Client: Which surface of the target does the binder cover?

Consultant: The site of interest spans a helix, the loop after it and a short strand, mixing greasy and charged side chains. Structures and outcomes here are all computed, so each statement about binding is a prediction from a modelled interface, not a measurement.

Client: The target is a nucleotidyltransferase domain-containing protein from an uncultured Adlercreutzia species: MAKIEKRYPLSLSDEYLDRVIDSIVGAVDTEQIYVFGSYARGEETPASDLDLYVVTDDDRGRFKCMDDIAWALMWMDMPKDVLANTVEEFNTRRKTLSAVESMVDREGVLLYG

The starting binder is a nanobody: QVQLVESGGRLVQTGGSLRLSCAASGDTFNIVSMGWFRQAPGKEREFVAAIKWSGGNTYYADSVAGRFTISRDNAKNTVALQMNSLKPEDTAIYYCAAYGFTRGGRLINYWGQGTQVTVSS

Here is the predicted structure of the unmutated complex.
Amino acid sequence: MAKIEKRYPLSLSDEYLDRVIDSIVGAVDTEQIYVFGSYARGEETPASDLDLYVVTDDDRGRFKCMDDIAWALMWMDMPKDVLANTVEEFNTRRKTLSAVESMVDREGVLLYG
Amino acid sequence: QVQLVESGGRLVQTGGSLRLSCAASGDTFNIVSMGWFRQAPGKEREFVAAIKWSGGNTYYADSVAGRFTISRDNAKNTVALQMNSLKPEDTAIYYCAAYGFTRGGRLINYWGQGTQVTVSS
């Protein structure tokens, strides 16, 4: 029996997620976008944050990227968390059990890339 | 860690004007932007306007562009929404929102309790 992986819709339409992707990709040079946390595990409640991890080598730096992504997502009417890091940092930290990137690696749902 | 308090909501007539205010307190030095959302009866909450803390860039929903103006006072950690040419469809609870970095480097948003705006025909 094949294992069915949960992608979406969790509580978000394809159109909503496409707008999220377009907003992020329009804001920074984006390699990948993941959803992680409760939405990725199918455990979300109406109070849950949408946890987003953006892999980006944009040269403005990590915190400027996070700021610009958050600005591009100001239209979102739900709680959200935005993290970003470079390809190098993501690949390094995904092997570190205490790092959030290891959680993204284990349970993340790829939205883009 | 950040508390937001809205004020200024009331009953106004169509075509009227109203100014909402939102004061931020607590750990406010990590705020990067503030804005307003609204929720009409029976509808989902929708974005209204936002302003960057640094640089002052603004962004408006199409439904309010040209009628509403968002402004900030960084020294007082306040944001205001000037609403002109009000229509019955602007009737809603208006929520202040802020986005800021946590100590862990995450960017999260904070919400106020809301203030009621009612636009009568």

Consultant: Numbering runs sequentially along each chain, without an antibody scheme. This nanobody, which has no reliable modelled pose, is our first template, meaning the best design so far, on which each round builds.

Client: Would Ala50Leu and Ile51Thr in CDR2, with Tyr99Phe and Leu107Phe in CDR3, hurt the binder's grip?

Consultant: Yes, they are predicted to weaken it, so the template stays. Neither design docks convincingly, which leaves no trustworthy contacts to explain the drop.

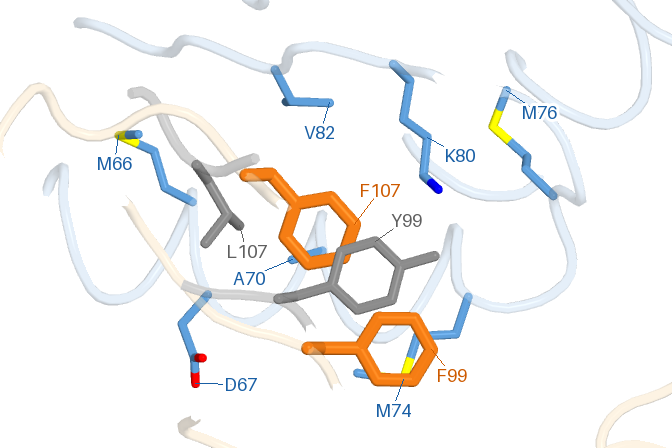
Leu107Phe and Tyr99Phe near target Met66, Ala70, Met74 and Val82, with old side chains gray, new ones orange and target residues blue. Each close-up shows one of several predicted models, with close polar atoms joined by dashes; some don't hold up in repeat predictions, and the text doesn't count them.

Client: Does Tyr59Phe in CDR2 leave binding unchanged?

Consultant: Yes, the prediction is about the same, and we keep Tyr59. The mutation removes only a hydroxyl, and the pose remains uncertain.

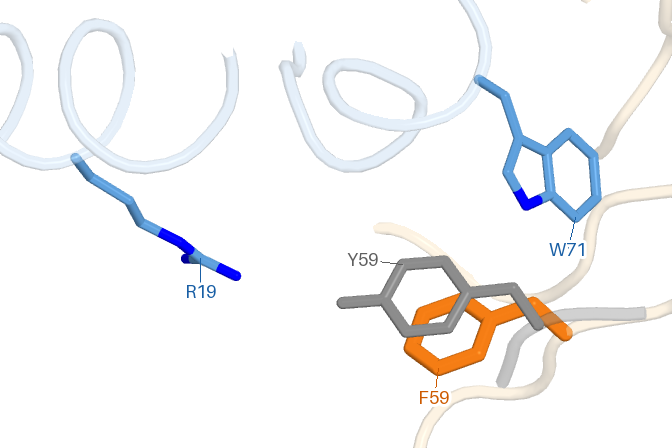
Tyr59Phe with target Arg19 and Trp71.

Client: Would you expect Lys52Val and Asn57Trp, both in CDR2, to loosen the hold?

Consultant: Yes, the predicted hold loosens, and both are dropped. They replace polar side chains with hydrophobic ones, but without a dependable pose I cannot say why that fares worse.

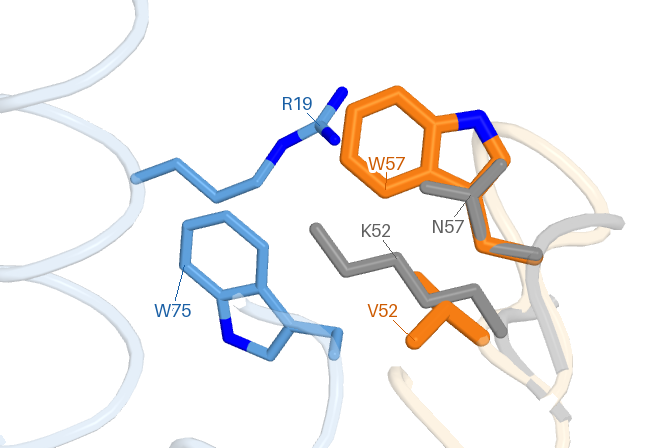
Lys52Val and Asn57Trp with target Arg19 and Trp75, the old binder laid onto the new pose.

Client: Is a variant with Asn57Asp in CDR2 and Phe101Leu in CDR3 predicted to bind more strongly?

Consultant: Yes, it appears stronger and becomes the template. A credible pose now emerges: Leu101 rests against Met66 and Asp67 on the target's helix, while Asp57 grazes target Trp71. A flexible leucine may fit the helix more easily than a rigid ring, though either mutation could be responsible.

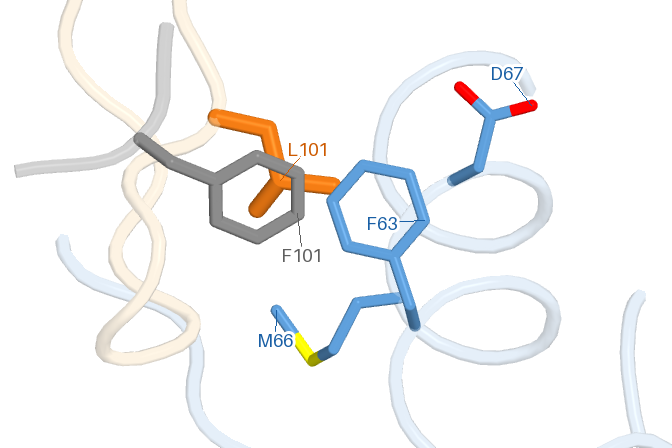
Phe101Leu with target Phe63, Met66 and Asp67.

Client: Would Tyr99Phe alone, in CDR3, hurt the grip?

Consultant: No, predicted binding holds steady, and the template stands. Tyr99 lies against target Met74 and hydrogen-bonds to its backbone. Phenylalanine keeps the packing without the bond, suggesting that the hydroxyl contributes little overall.

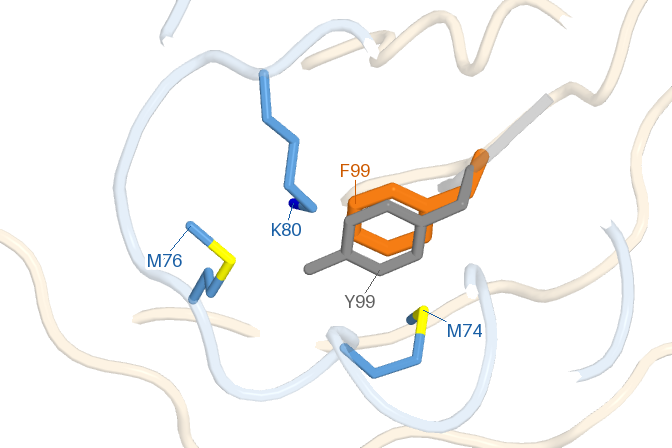
Tyr99Phe with target Met74, Met76 and Lys80.

Client: Does Tyr99Leu, at the same position, leave binding unchanged?

Consultant: No, predicted binding goes up, and Leu99 is carried forward. It too gives up the hydrogen bond and keeps touching target Met74. Meanwhile binder Leu107 reaches target Val82, and Leu101 leaves target Asp67. Since phenylalanine brings no gain, I infer that a smaller, nonaromatic shape lets CDR3 settle better.

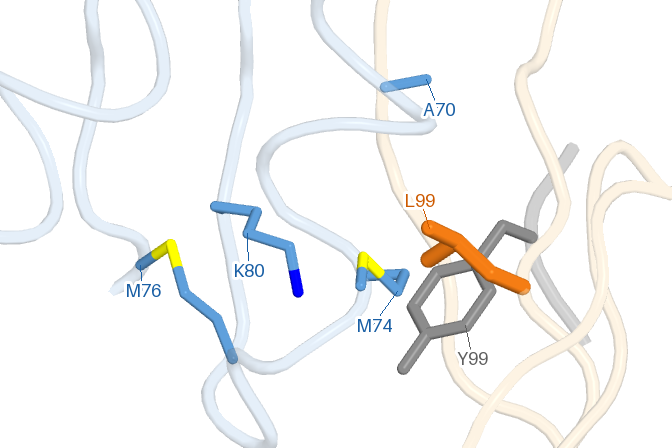
Tyr99Leu with target Ala70, Met74, Met76 and Lys80.

Client: Would you expect Lys52Trp and Thr58Phe in CDR2, plus Gly105Tyr and Leu107Asp in CDR3, to loosen the hold?

Consultant: Yes, the predicted hold is far looser, so all are discarded. The variant has no reliable pose. In the template, Lys52 forms salt bridges with target Asp67 and Asp68, and Thr58 skims Trp71. Gly105 and Leu107 make backbone hydrogen bonds to the target's strand, with Leu107 also against Ala70, Lys80 and Val82. Losing the salt bridges, burying an aspartate or crowding in rings could each do harm.

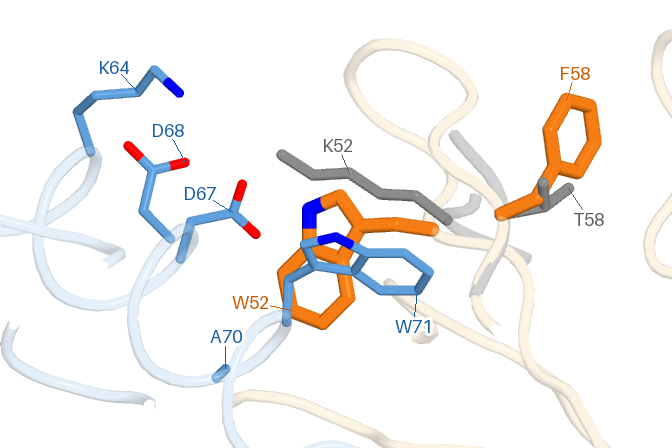
Lys52Trp and Thr58Phe with target Lys64, Asp67, Asp68 and Trp71, the variant laid onto the earlier pose.

Client: Is the CDR2 pair Ala50Trp and Lys52Leu predicted to bind more strongly?

Consultant: No, it appears far weaker, and we keep the template. Again the pose becomes uncertain. Ala50 sits against target Trp71 and Met74, where a tryptophan probably lacks room, and leucine cannot replace Lys52's pairing with the target's aspartates. The two effects cannot be separated.

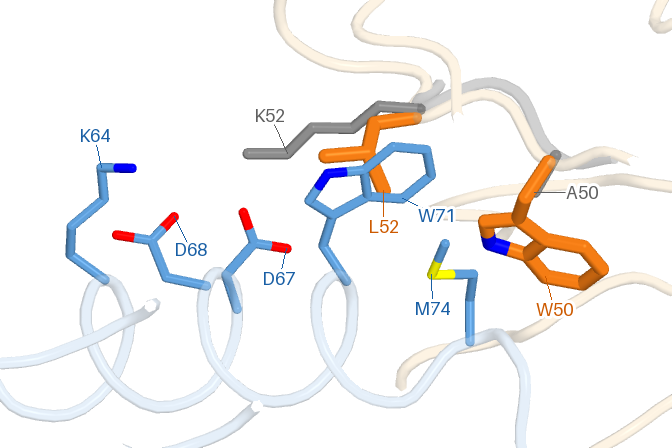
Lys52Leu and Ala50Trp with target Asp67, Asp68, Trp71 and Met74, the variant laid onto the earlier pose.

Client: Would Tyr59Asp in CDR2 with Leu107Tyr in CDR3 hurt the grip?

Consultant: Yes, predicted binding weakens, so neither is kept. Asp59 still meets target Trp71 but lacks the tyrosine's contact with Met74 and hydrogen bond to Arg19. Tyr107 gains a hydrogen bond to target Asp67 but stops packing against Lys80. Binder Lys52 loses its salt bridge to Asp67, and Phe47 and Leu101 come away from the helix's methionines. The new bond seemingly cannot repay those losses.

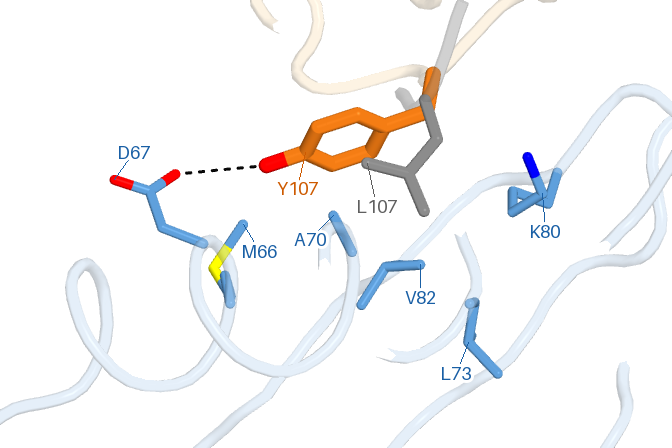
Leu107Tyr with target Met66, Asp67, Ala70, Lys80 and Val82.

Client: Does Lys52Arg in CDR2 leave binding unchanged?

Consultant: No, computed binding rises, giving a new template. Arginine keeps the salt bridges to target Asp67 and Asp68 and the contact with Trp71, and adds a hydrogen bond to Asp67's backbone. The lysine's close approach to the like charge of target Lys64 is absent in this model. Arginine's broad, flat tip offers more hydrogen-bond donors, which plausibly suits these neighbouring acids.

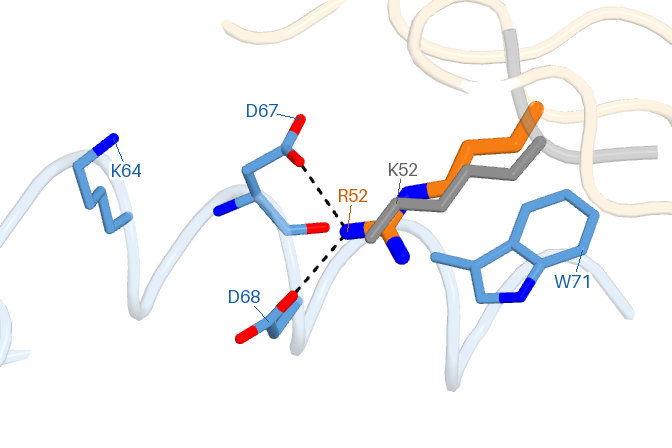
Lys52Arg with target Lys64, Asp67, Asp68 and Trp71.

Client: Would you expect Val32Ser in CDR1 and Ser54Asn in CDR2 to loosen the hold?

Consultant: No, the predicted hold tightens, and both go forward. Val32 only brushes target Asp67 and Ala70, whereas serine's hydroxyl hydrogen-bonds to Asp67. Binder Phe37 also picks up target Met74, and Leu101 regains Asp67. Position 54 has no lasting contact either way, so serine is the likelier contributor, although it is not isolated.

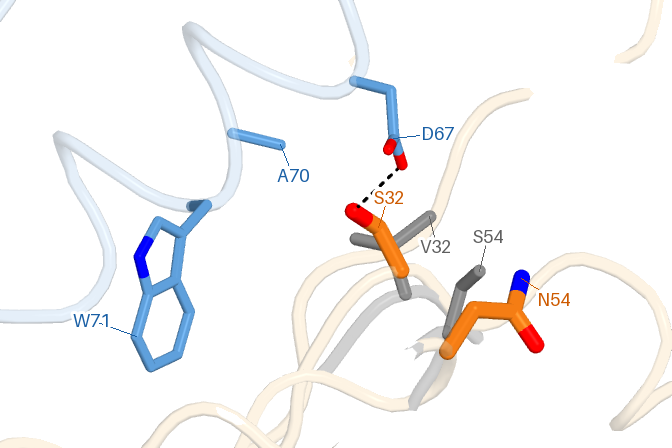
Val32Ser and Ser54Asn with target Asp67, Ala70 and Trp71.

Client: Is the Asp57Met variant, in CDR2, predicted to bind more strongly?

Consultant: No, it appears weaker, so Asp57 stays. Both side chains lie against target Trp71, and binder Phe37 loses touch with Met74. That does not explain much, but a greasier neighbour for a tryptophan is evidently no guarantee of a better prediction.

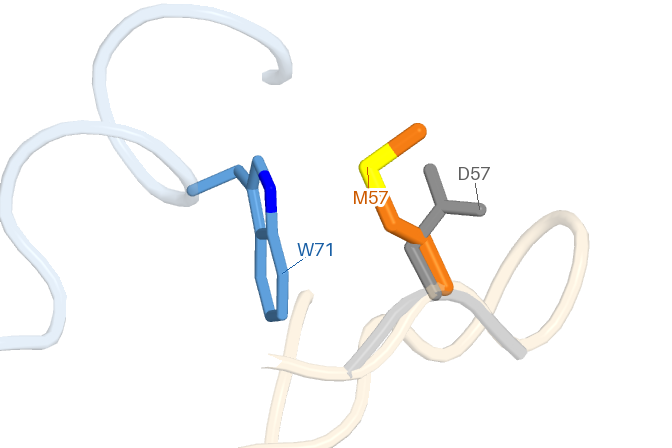
Asp57Met with target Trp71.

Client: Would Ile108Lys and Asn109Asp, in CDR3, hurt the grip?

Consultant: No, they are predicted to improve it, and both join the template. Ile108 has no stable contact, but lysine forms a salt bridge with target Asp49 and leans on Asp81. Asp109 keeps the asparagine's hydrogen bond to target Lys80's backbone, turns its side-chain bond into a salt bridge and packs against Pro79 and Lys80. Leu107 gains target Ile69. The matched charges seem to outweigh Asp109's nearness to Asp49 and some lost packing, including Phe37 on Met74.

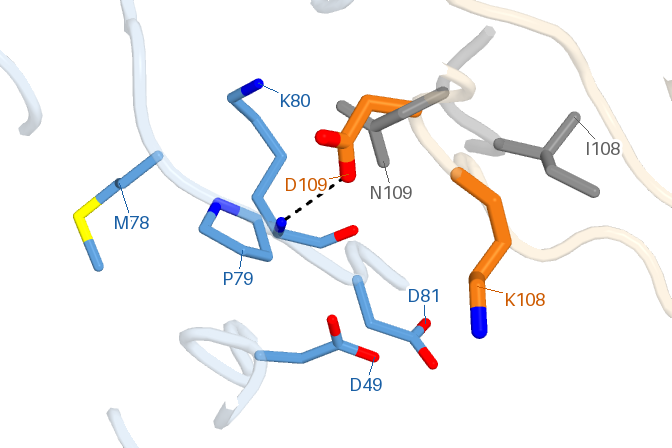
Asn109Asp and Ile108Lys with target Asp49, Pro79, Lys80 and Asp81.

Client: Do Ala50Ile in CDR2 and Leu107Ile in CDR3 leave binding unchanged?

Consultant: No, predicted binding falls sharply, and the template stays. Both positions keep their partners, and Ile107 even adds target Met66. Elsewhere, despite some new contacts, binder Phe47 loses target Trp75, Tyr59 loses Trp71 and Leu99 loses Lys80. Isoleucine branches close to the backbone and may nudge the binder out of its seat, but the contacts hardly explain so large a fall.

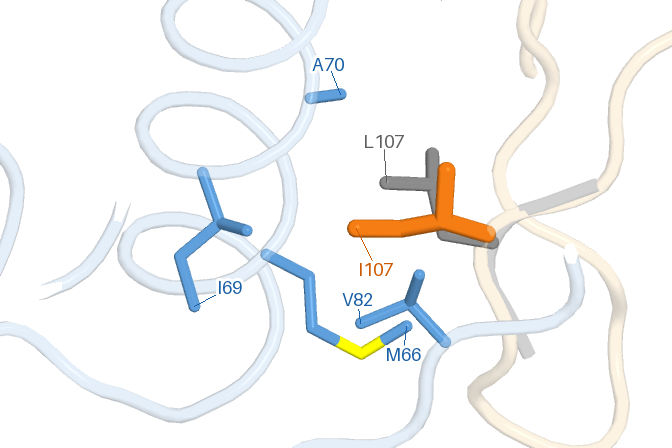
Leu107Ile with target Met66, Ile69, Ala70 and Val82.

Client: Would you expect Ser33Arg in CDR1 and Arg106Gln in CDR3 to loosen the hold?

Consultant: Yes, it loosens in the prediction, so neither is adopted. Arg33 keeps serine's contacts with target Trp71 and Met74 but brings a positive charge near Lys80. Gln106 still touches target Leu83 but forfeits arginine's salt bridge and packing with Asp81. Binder Leu99 also slips off Met74. Both charge changes look unfavourable, and either could account for the result.

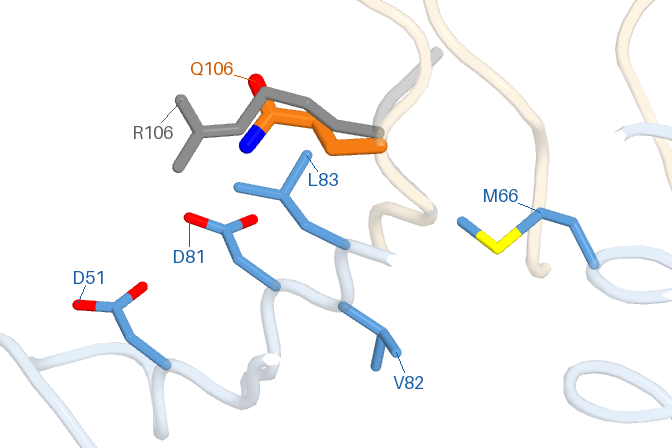
Arg106Gln with target Asp81, Val82 and Leu83.

Client: Are Asn30Gly and Met34Val in CDR1, with Gly100Ala and Gly104Ser in CDR3, predicted to strengthen binding?

Consultant: Yes, the variant appears stronger and becomes the template. The contacts do not show why. Position 34 just grazes target Met74 before and after, the others make no persistent contact, and binder Ser33 loses target Trp71. Replacing glycines might stiffen CDR3, but that is conjecture.

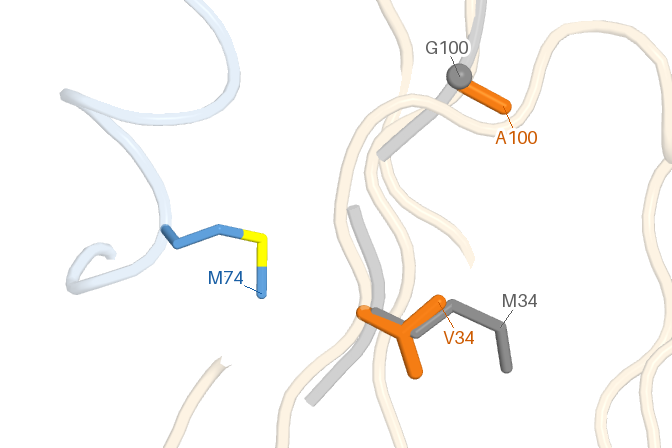
Met34Val and Gly100Ala with target Met74.

Client: Would Gly35Arg in CDR1 and Leu101Phe in CDR3 hurt the grip?

Consultant: Yes, modelled binding weakens, and both are dropped. Where glycine scarcely reaches target Met74, arginine presses on it and bonds to its backbone, but sits near positive Lys80. Phe101 adds target Asp67 to leucine's contacts with Phe63 and Met66. Other contacts shuffle, with binder Arg45 losing its backbone bond to target Asp77 and Leu99 losing Leu73. Crowding or repulsion may outweigh the additions.

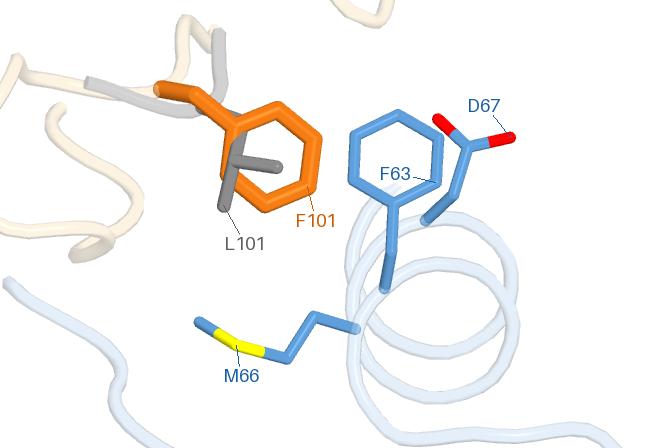
Leu101Phe with target Phe63, Met66 and Asp67.

Client: Does Val34Thr in CDR1 leave binding unchanged?

Consultant: Yes, it is essentially unchanged in the prediction, so Val34 remains. These similarly shaped side chains both only skim target Met74. Binder Ser33 regains target Trp71, without evident benefit.

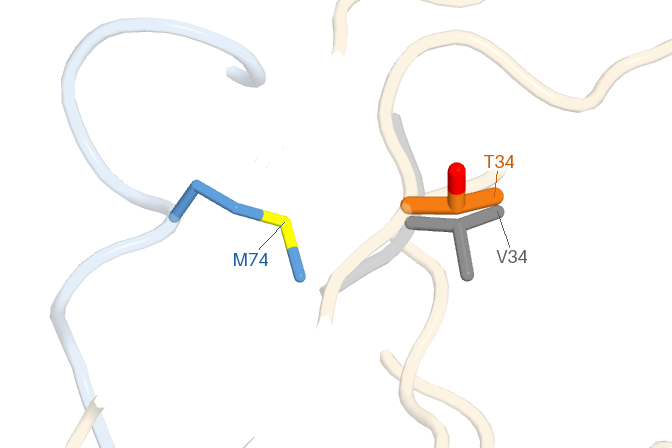
Val34Thr with target Met74.

Client: Which design comes out best overall?

Consultant: The template from the Asn30Gly, Met34Val, Gly100Ala and Gly104Ser round. It also carries Val32Ser, Lys52Arg, Ser54Asn, Asn57Asp, Tyr99Leu, Phe101Leu, Ile108Lys and Asn109Asp. Its modelled interface is confident, and it is predicted to bind far better than the start.

Its sequence is: QVQLVESGGRLVQTGGSLRLSCAASGDTFGISSVGWFRQAPGKEREFVAAIRWNGGDTYYADSVAGRFTISRDNAKNTVALQMNSLKPEDTAIYYCAALALTRSGRLKDYWGQGTQVTVSS

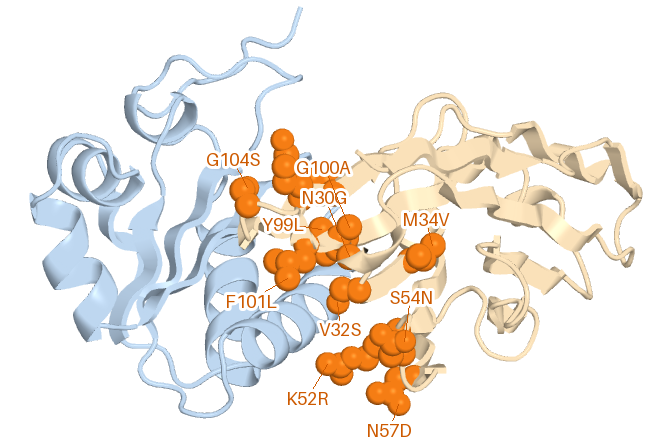
The whole final complex, with the target pale blue, the binder pale orange and side chains that differ from the start as orange spheres.

Client: So what does this target want from a binder?

Consultant: The predictions favor compact hydrophobic side chains along its helix: Leu99 against target Ala70, Leu73 and Met74, Leu101 against Phe63 and Met66, and Leu107 against Ile69, Ala70 and Val82, with a backbone bond to the strand. Binder Ala50, Asp57 and Tyr59 surround target Trp71, while framework Phe37, Arg45, Phe47 and Trp111 cover the stretch from Met74 to Asp77.

Around that core, they favor complementary polar groups. Arg52 pairs with target Asp67 and Asp68, though Lys64 is again close in the final model, and Ser32 bonds to Asp67. Arg106 pairs with target Asp81, Lys108 with Asp49 and Asp109 with Lys80.

They disfavor enlarging Ala50, replacing Leu107, removing the positive charge at 52 or 106, and placing arginine near target Lys80, although those warnings all rest on combined mutations. Single mutations give the firmest predicted preferences: leucine over an aromatic ring at 99, arginine over lysine at 52, and aspartate over methionine at 57.